Designing a minibinder against an Aeromonas type I restriction endonuclease

A lone tryptophan, on a loop among helices and strands, is the most distinctive residue of this binding site. It belongs to a type I restriction endonuclease from Aeromonas, and the sequence used may be just one domain of the enzyme. All structures and binding outcomes here come from computation, and none has been measured.

The target: MENRAREKAFQDHIIEQLAASGWLVGESAHYDKERALYPEDLIAYVQESQPEGWQKYRKTYGEEPERHLLNAVVRSLESDERGTLWLLRHQVEDRGHRLAVATFKPDHDLNPELVERYAKNRLRVVPELVYSPHGYEGRLDLTLFLNGIPVATLELKSCFKQSLENAAAVPLRPPTGDGGQA

The starting binder, a 91-residue miniprotein: MSKREERREFLRDLFELLELAFFNMNVPGITVTINLPGSGKPLILKFDNPSDFLKMSEEERDELIDRLVEAAESGEDSSEFTFSFPDEDEE

This is the structural model for those sequences.
């Protein structure tokens, strides 16, 4: 009926709020399902925040250094001991190169290089992400990325007023179809 | 730099990102799923009111983070943690 249009309008409003707070808005079509990354942000962050390190990395590989970077990040994410926490707080290592993939907010502003690198982080929200980590496809309401690395997913409650929170209470407006509460 | 301290710092950093996401968000509730490395199961946080997350003091956030780290380290197979901040006087 119209419920999908209402849910989309609600989601679009939330996305507009995120964009107003400085988040980039992305598309599921730009997500790399095989790598579980949003590649353009990861590549851009490394190139922009670490241009000298990137140039040395390019010279080592010659061809397709972006692809090699993405593969190195995936290997770090798939490590039993490293995963997302280790990667985001440390540098990815590949063929003797060390490249940071994120910079968290410095505790103080005394290091201007860290402040500048922090400002280059790309925060992105991708609605309706279609992912397939093990051959099963799922759909997520909103996915948050830091420099192309997924860090959180958000599921939003309906924008309709809900006065059902006191359990068996009669809702102000019943849901479509039936008034069942789970 | 123990693993416990690394997890605390990661969650602190992630909470700052969530602050940016929640700042103008007006929804009746939100479920956040976070993959905490090394745990094997995602950390699922349910907030009845995202604005209450923004109102937490830094001390309250540190206490929540400690509870999340303890829960992740408990070795129990629980995959979900629900956090509700009371509207009434805090106890």
């Amino acid at each position: 009926m119209e419920n999908r249009a209402r849910e989309k309008a609600f989601q679009d409003h939330i996305i507009e709020q995120l964009a107003a707070s400085g988040w980039l808005v992305g598309e599921s079509a730009h997500y790399d399902k095989e790598r579980a990354l949003y590649p353009e942000d990861l590549i851009a962050y490394v190139q922009e925040s670490q241009p000298e390190g990137w140039q040395k990395y390019r010279k080592t590989y010659g061809e397709e250094p972006e692809r090699h970077l993405l593969n190195a990040v995936v290997r770090s994410l798939e490590s039993d001991e490293r995963g997302t926490l280790w990667l985001l707080r440390h540098q990815v290592e590949d063929r003797g190169h060390r490249l940071a993939v994120a910079t968290f907010k410095p505790d103080h502003d005394l290091n201007p290089e860290l402040v500048e690198r922090y400002a280059k982080n790309r925060l992105r929200v991708v609605p309706e992400l279609v992912y397939s980590p093990h051959g099963y496809e799922g759909r997520l309401d909103l996915t948050l990325f830091l420099n192309g690395i997924p860090v959180a997913t958000l599921e939003l409650k309906s924008c309709f007023k809900q006065s059902l929170e006191n359990a068996a209470a009669v809702p102000l407006r019943p849901p479509t179809g039936d008034g069942g509460q789970a | 730099m123990s693993k416990r301290e690394e997890r605390r710092e990661f969650l602190r950093d992630l909470f700052e990102l969530l602050e940016l996401a929640f700042f103008n968000m007006n929804v009746p509730g939100i479920t956040v799923t976070i993959n905490l490395p090394g745990s094997g199961k995602p950390l699922i946080l349910k907030f009845d009111n995202p604005s209450d997350f923004l109102k937490m003091s830094e001390e309250e956030r540190d206490e929540l983070i400690d509870r999340l780290v303890e829960a992740a380290e408990s070795g129990e197979d629980s995959s979900e943690f629900t956090f509700s901040f009371p509207d009434e006087d805090e106890e």

The binder's first helix lies against target L85, R89, F104, V151, L123 and the tryptophan, W23. A loop then crosses target F10 and I14, and the binder's first strand forms backbone hydrogen bonds with the target strand around T153 and E155. Every change is made in the binder, and each variant is built on and compared with the template, the best design so far.

Variant 1. L17M changes a first-helix leucine that rests on target L123 and L146. After this change, the binder is predicted to lose affinity relative to the template. Methionine keeps target L123 and reaches W23, but leaves L146. The binder moves, gaining some contacts while its L14, E16 and A21 lose theirs. A branched leucine probably fits this hydrophobic patch better than a longer, more flexible chain.

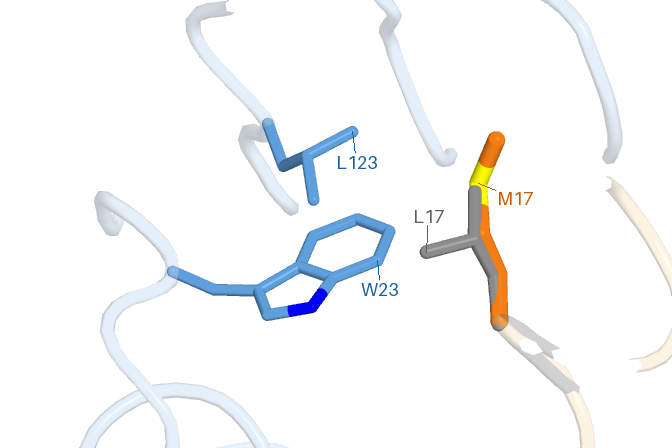
L17M near target W23 and L123, with the old binder laid onto the new pose, the old side chain gray, the new one orange and target residues blue. Throughout, dashed lines are the polar contacts of just the one model drawn; the discussion ignores those that don't recur across predictions.

Variant 2. L11I alters a first-helix residue with no lasting target contact. The modelled interface binds worse. Isoleucine makes no steady contact either, but the binder shifts, separating its M25 from target L18 and its P28 from target K157. Branching next to the backbone suits helices less well and may disturb the binder's own packing.

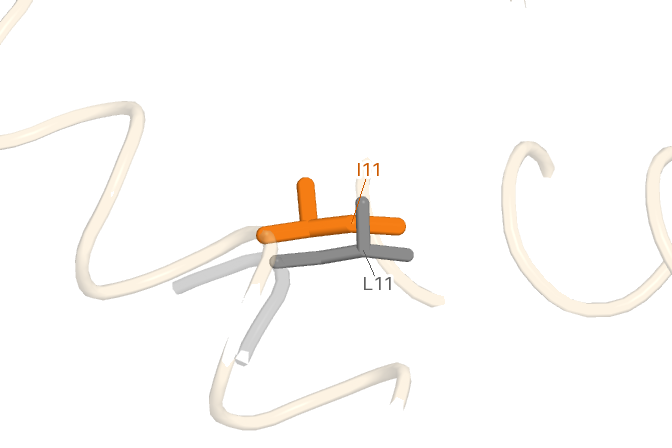
L11I, with no target residue close enough to draw.

Variant 3. N35F replaces a loop asparagine, just beyond the first strand, that has no steady partner on the target. Compared with the template, the binder shows no change in predicted affinity. The phenylalanine lies against target P150, V151, A152 and T153, and its backbone hydrogen-bonds to that of V151. Added contacts need not improve a design, and this change is not kept.

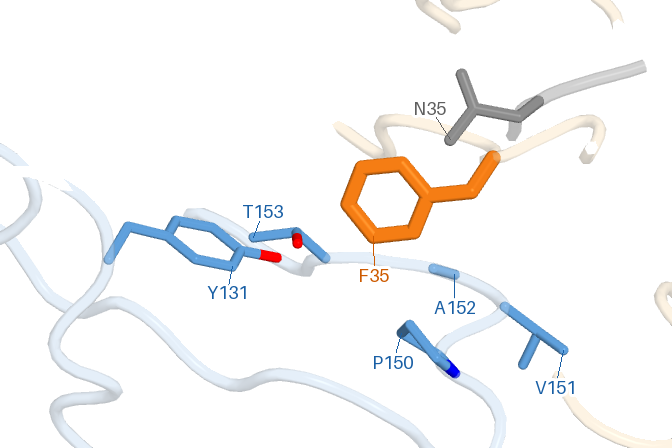
N35F beside target Y131, P150, V151, A152 and T153.

Variant 4. L17V, L18F and P28E come together. In the first helix, binder L17 touches target L123 and L146, and binder L18 grazes target L144. In the loop, P28 lies on target K157 and S158. Taken together, the changes are predicted to disfavor binding strongly. The variant cannot be placed reliably on the target, so its contacts are unknown. A shorter side chain at 17, a bulkier one at 18 or a looser, charged loop could each be responsible.

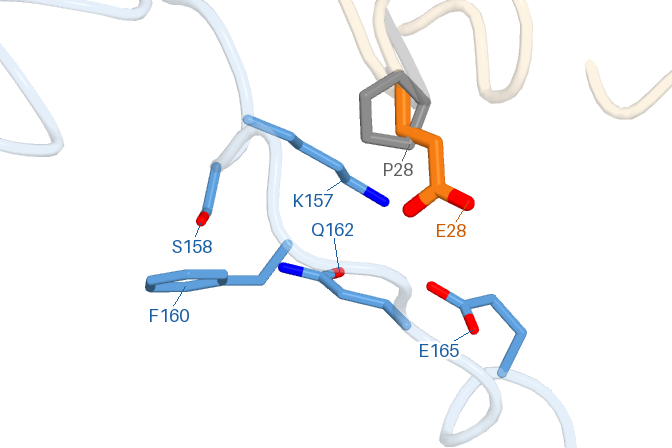
P28E near target K157, S158, F160, Q162 and E165, with the variant laid onto the earlier design's pose.

Variant 5. E6D shortens an acidic residue early in the first helix that brushes target L85 and H90. Afterwards, the binder is expected to match the template in affinity. Aspartate settles against target L85, while a shift costs the contacts of binder E16 with target K105 and binder L17 with target L146. This peripheral position seems to accept either acid, and the template stays.

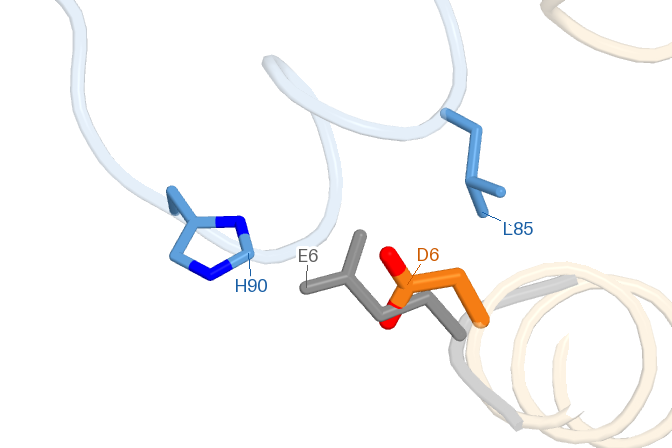
E6D beside target L85 and H90.

Variant 6. F23Y adds a hydroxyl to a ring, late in the first helix, that only just reaches target S21. The interface is computed to bind worse. Tyrosine merely grazes target Q17, and the binder moves. Its F22 gains target L154, but its L17, A21 and M25 lose target L146, W23 and L18, respectively. A fully nonpolar ring may help seat the helix despite touching so little.

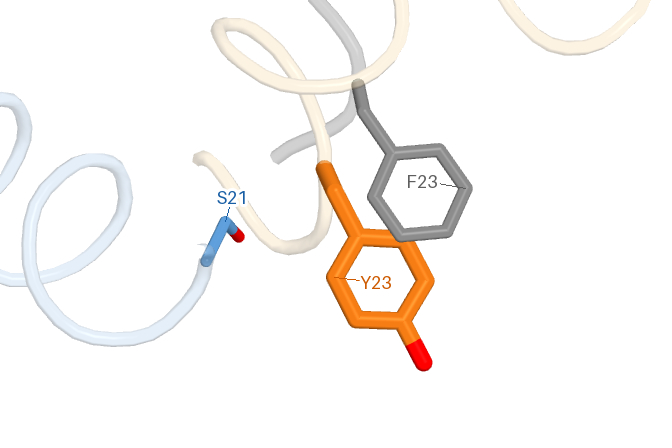
F23Y beside target S21.

Variant 7. M25L, P42V and D48N are made at once. Binder M25, in the loop after the first helix, rests on target I14 and L18. P42 in the second strand and D48 in a later loop make no regular target contact. Relative to the template, this binder shows a predicted gain in affinity, and it becomes the new template with all three changes. The pose adjusts, L25 lies on target I14, and V42 and N48 stay off the interface. Leucine may fit the hydrophobic surface more snugly, or valine may steady its strand, but the credit cannot be divided.

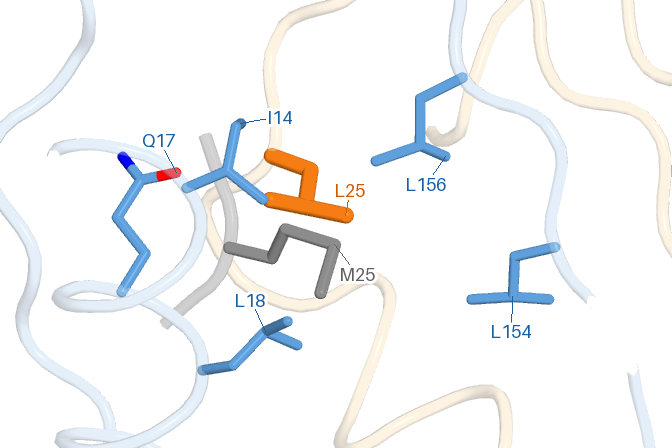
M25L among target I14, Q17, L18, L154 and L156.

Variant 8. P37I replaces a loop proline that sits on target T84. On its own, the change is predicted to disfavor binding. Isoleucine only skims target G83 and T84, and as the binder shifts, its distant P28 loses target S158 and Q162. Proline's rigid ring probably holds this loop in a useful shape.

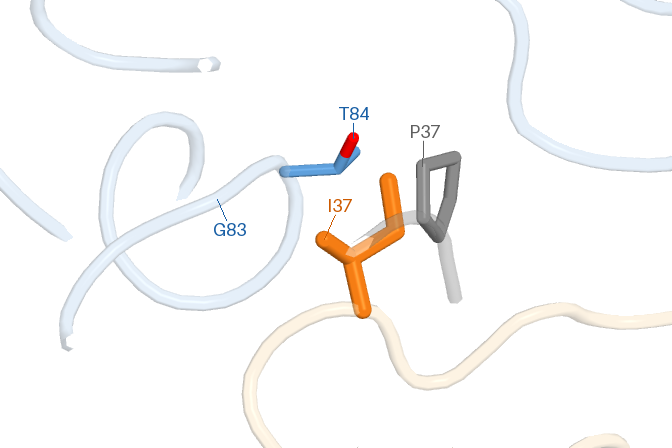
P37I near target G83 and T84, with the old binder laid onto the new pose.

Variant 9. L17K, N26D and I34M are combined. Binder L17 now contacts target W23 and L123, loop residue N26 has no steady contact, and I34 in the first strand grazes target V151. After these changes, the binder is expected to suffer a large loss in affinity. No dependable bound structure emerges. Putting lysine's charge against a hydrophobic patch is a plausible cause, though the other changes may contribute.

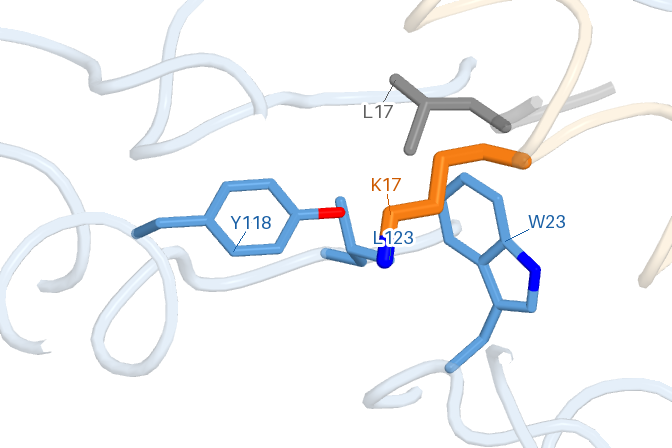
L17K near target W23, Y118 and L123, with the variant laid onto the earlier design's pose.

Variant 10. L25A trims the loop leucine that lies on target I14. The modelled interface binds far worse. Alanine holds no contact, the binder moves, and its P28, I30 and V32 lose target Q162, L156 and L154, respectively. A large hydrophobic side chain here seems to anchor both the loop and the strand that follows.

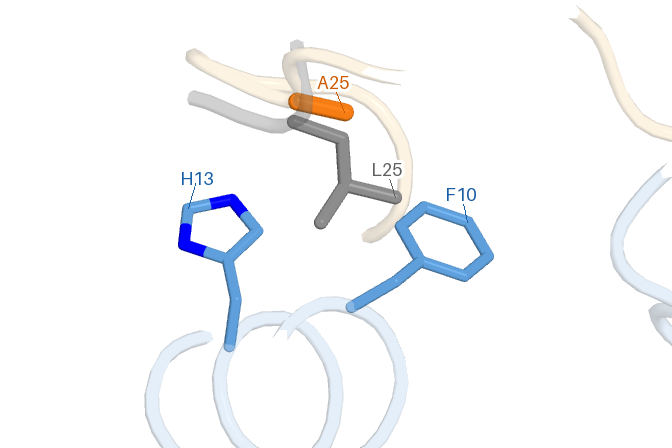
L25A near target F10 and H13, with the old binder laid onto the new pose.

Variant 11. L17R, L20N and F23Q make the first helix more polar. Binder L17 touches target W23 and L123, L20 also touches W23, and F23 brushes target S21. Compared with the template, the binder shows a loss of predicted affinity. Arginine still lies against the same partners, N20 hydrogen-bonds to target S21, and Q23 grazes target H13. However, the pose changes: binder A21 trades target W23 for L18, and binder D13 loses both target F104 and its salt bridge with target R89. The new hydrogen bond apparently cannot make up for these losses, although no single change can be blamed.

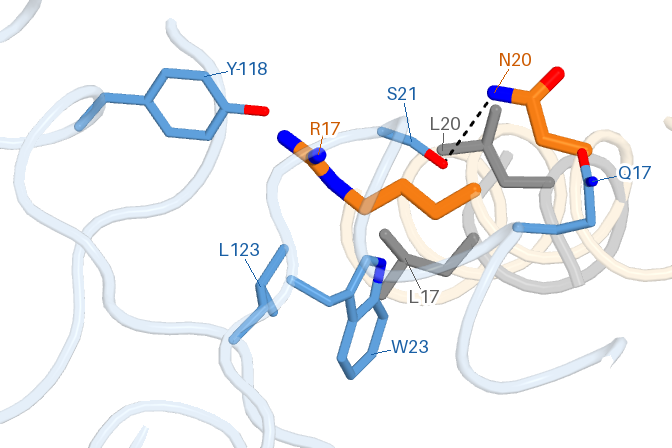
L17R and L20N near target Q17, S21, W23, Y118 and L123, with the old binder laid onto the new pose.

Variant 12. N24G removes the side chain at the end of the first helix, where asparagine lightly touches target Q17. Taken alone, it appears to favor binding in the prediction, and it joins the template. Glycine only brushes target Q17 and S21. Elsewhere, binder L36 gains target L85 and binder P28 loses target Q162. These contacts explain little, but glycine may ease the turn from helix into loop.

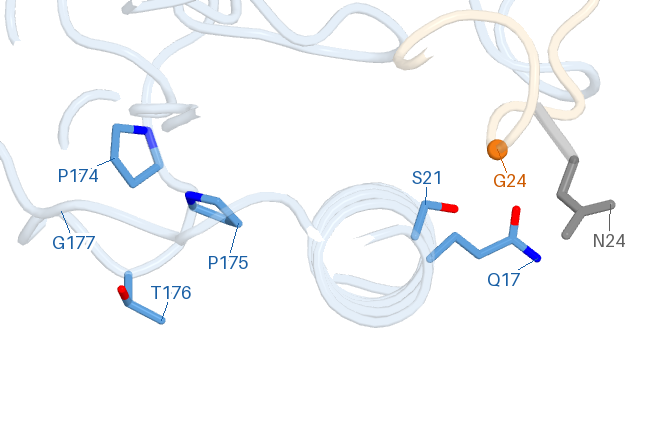
N24G near target Q17, S21 and P174 to G177.

Variant 13. N35F is tried on the current template, where the loop asparagine still lacks a steady partner. After the change, the binder is predicted to lose affinity. This time the ring finds no stable place on the target, and the contacts offer no further explanation. The same change was neutral in variant 3, so its effect seems to depend on the surrounding design.

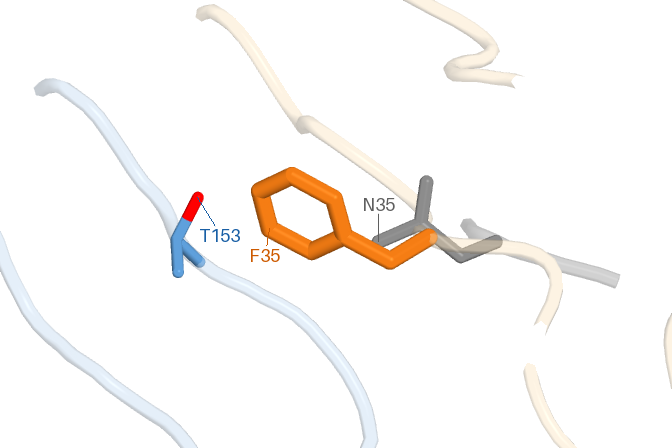
N35F beside target T153.

Variant 14. F23K puts a charged side chain in place of the helix phenylalanine, which by now has no consistent target contact. The interface is computed to bind worse. K23 forms a hydrogen bond involving the backbone with target S21, but the binder shifts and its L36 leaves target L85. As with tyrosine and glutamine, a more polar residue here accompanies a displaced pose, suggesting that phenylalanine has a structural role.

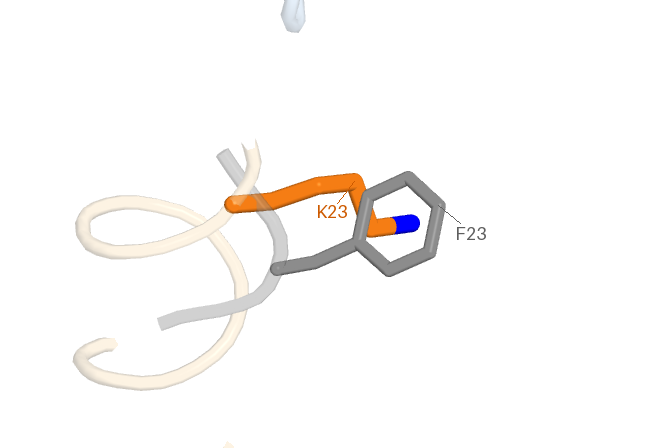
F23K, with no target residue close enough to draw.

Variant 15. F10Y adds a hydroxyl to the binder's first-helix ring that lies on target L85 and L88. Against the template, the binder shows a predicted gain in affinity, and the change is carried forward. Tyrosine keeps both partners. Binder V27 gains target L156 and binder I34 gains target A152, while binder I30 and L36 lose target L154 and L85. No new hydrogen bond appears, so the benefit may come from subtle repacking.

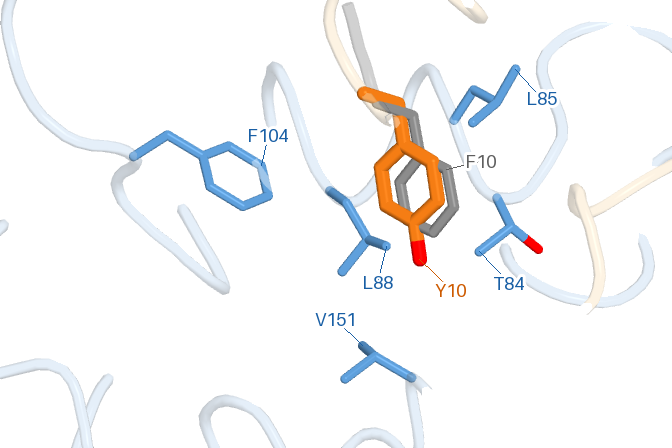
F10Y among target T84, L85, L88, F104 and V151.

Variant 16. R7Y replaces a first-helix arginine that leans on target L85. By itself, the change is predicted to be neutral for binding. Tyrosine contacts the same leucine, while binder I34 loses target A152. Arginine's long hydrocarbon stem and tyrosine's ring probably cover the leucine about equally well. The template keeps R7.

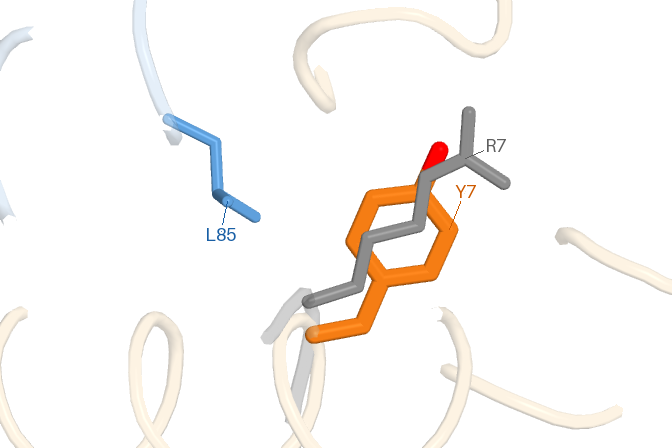
R7Y beside target L85.

Variant 17. K3E reverses a charge near the start of the first helix, where lysine makes no steady target contact. Afterwards, the binder is expected to be on a par with the template in affinity. Glutamate also stays clear, although binder E6 gains a hydrogen bond to target H90. Charge at this outlying position seems to matter little, and the change is not kept.

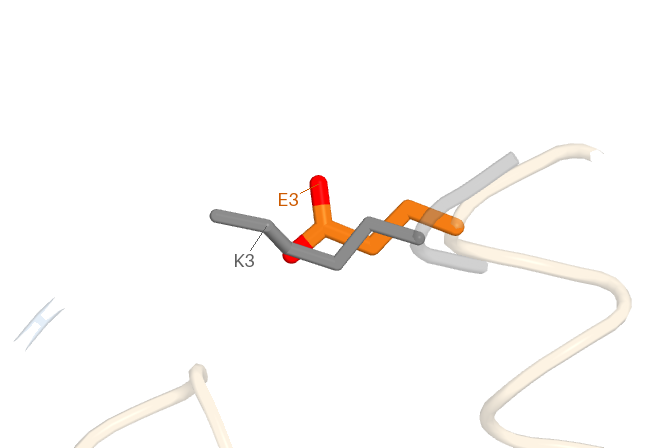
K3E, with no target residue close enough to draw.

Variant 18. V32S changes a first-strand valine that rests on target L154. The modelled interface binds far worse. Serine barely reaches target A152, T153 and L154. The binder slips, its I30 moves onto target L154, and its L25, V27 and I30 all lose target L156. Valine is hydrophobic and favors strands, so it probably secures both the strand pairing and the neighboring nonpolar cluster.

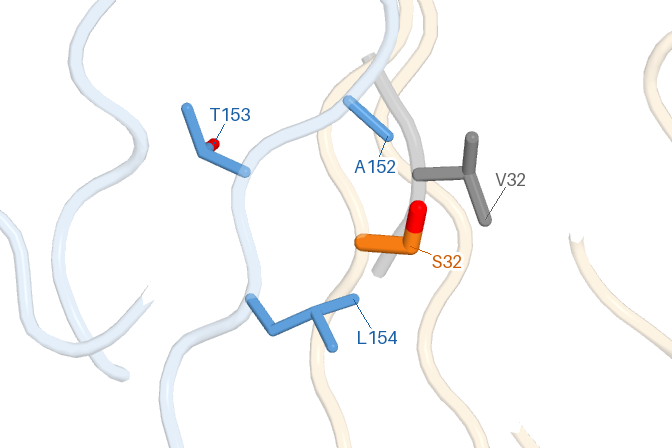
V32S beside target A152, T153 and L154.

The best design overall is variant 15, which carries F10Y, N24G, M25L, P42V and D48N. It is predicted to bind far better than the starting binder, and its interface is modelled with confidence.

Its sequence: MSKREERREYLRDLFELLELAFFGLNVPGITVTINLPGSGKVLILKFNNPSDFLKMSEEERDELIDRLVEAAESGEDSSEFTFSFPDEDEE

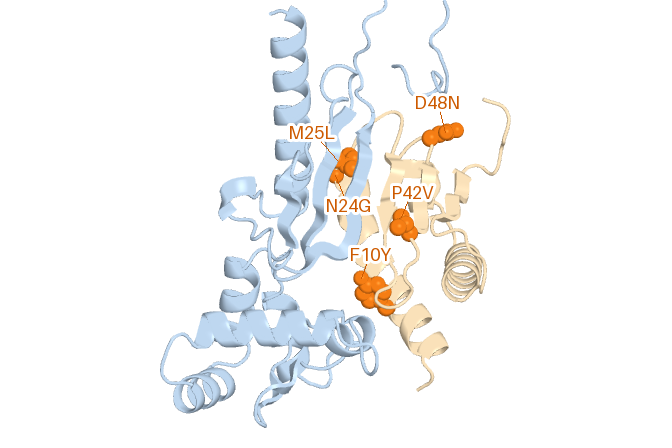
The final complex, with the target pale blue, the binder pale orange and side chains that differ from the start as orange spheres.

For this target, the predictions favor a hydrophobic helix face joined to a paired strand. On the helix, they favor tyrosine at binder position 10 against target L85 and L88, and leucine at 17 against target L123 and L146. Binder L14 on target V151, A21 on target W23 and the salt bridge from D13 to target R89 complete this face, though none was varied. Phenylalanine is preferred at 23 and glycine at 24.

Beyond the helix, the predictions favor a large hydrophobic residue at 25, covering target I14, L18 and L156, along with valine at 32 on target L154 and proline at 37 on target T84 and L85. Binder G29, T31 and T33 supply backbone hydrogen bonds to target K157, E155 and T153. Positions 3, 6 and 7 tolerate the changes tried. The predictions argue above all against shrinking position 25 or putting a small polar residue at 32. They also discourage replacing L11, L17, F23 or P37, and give no reward for a ring at 35.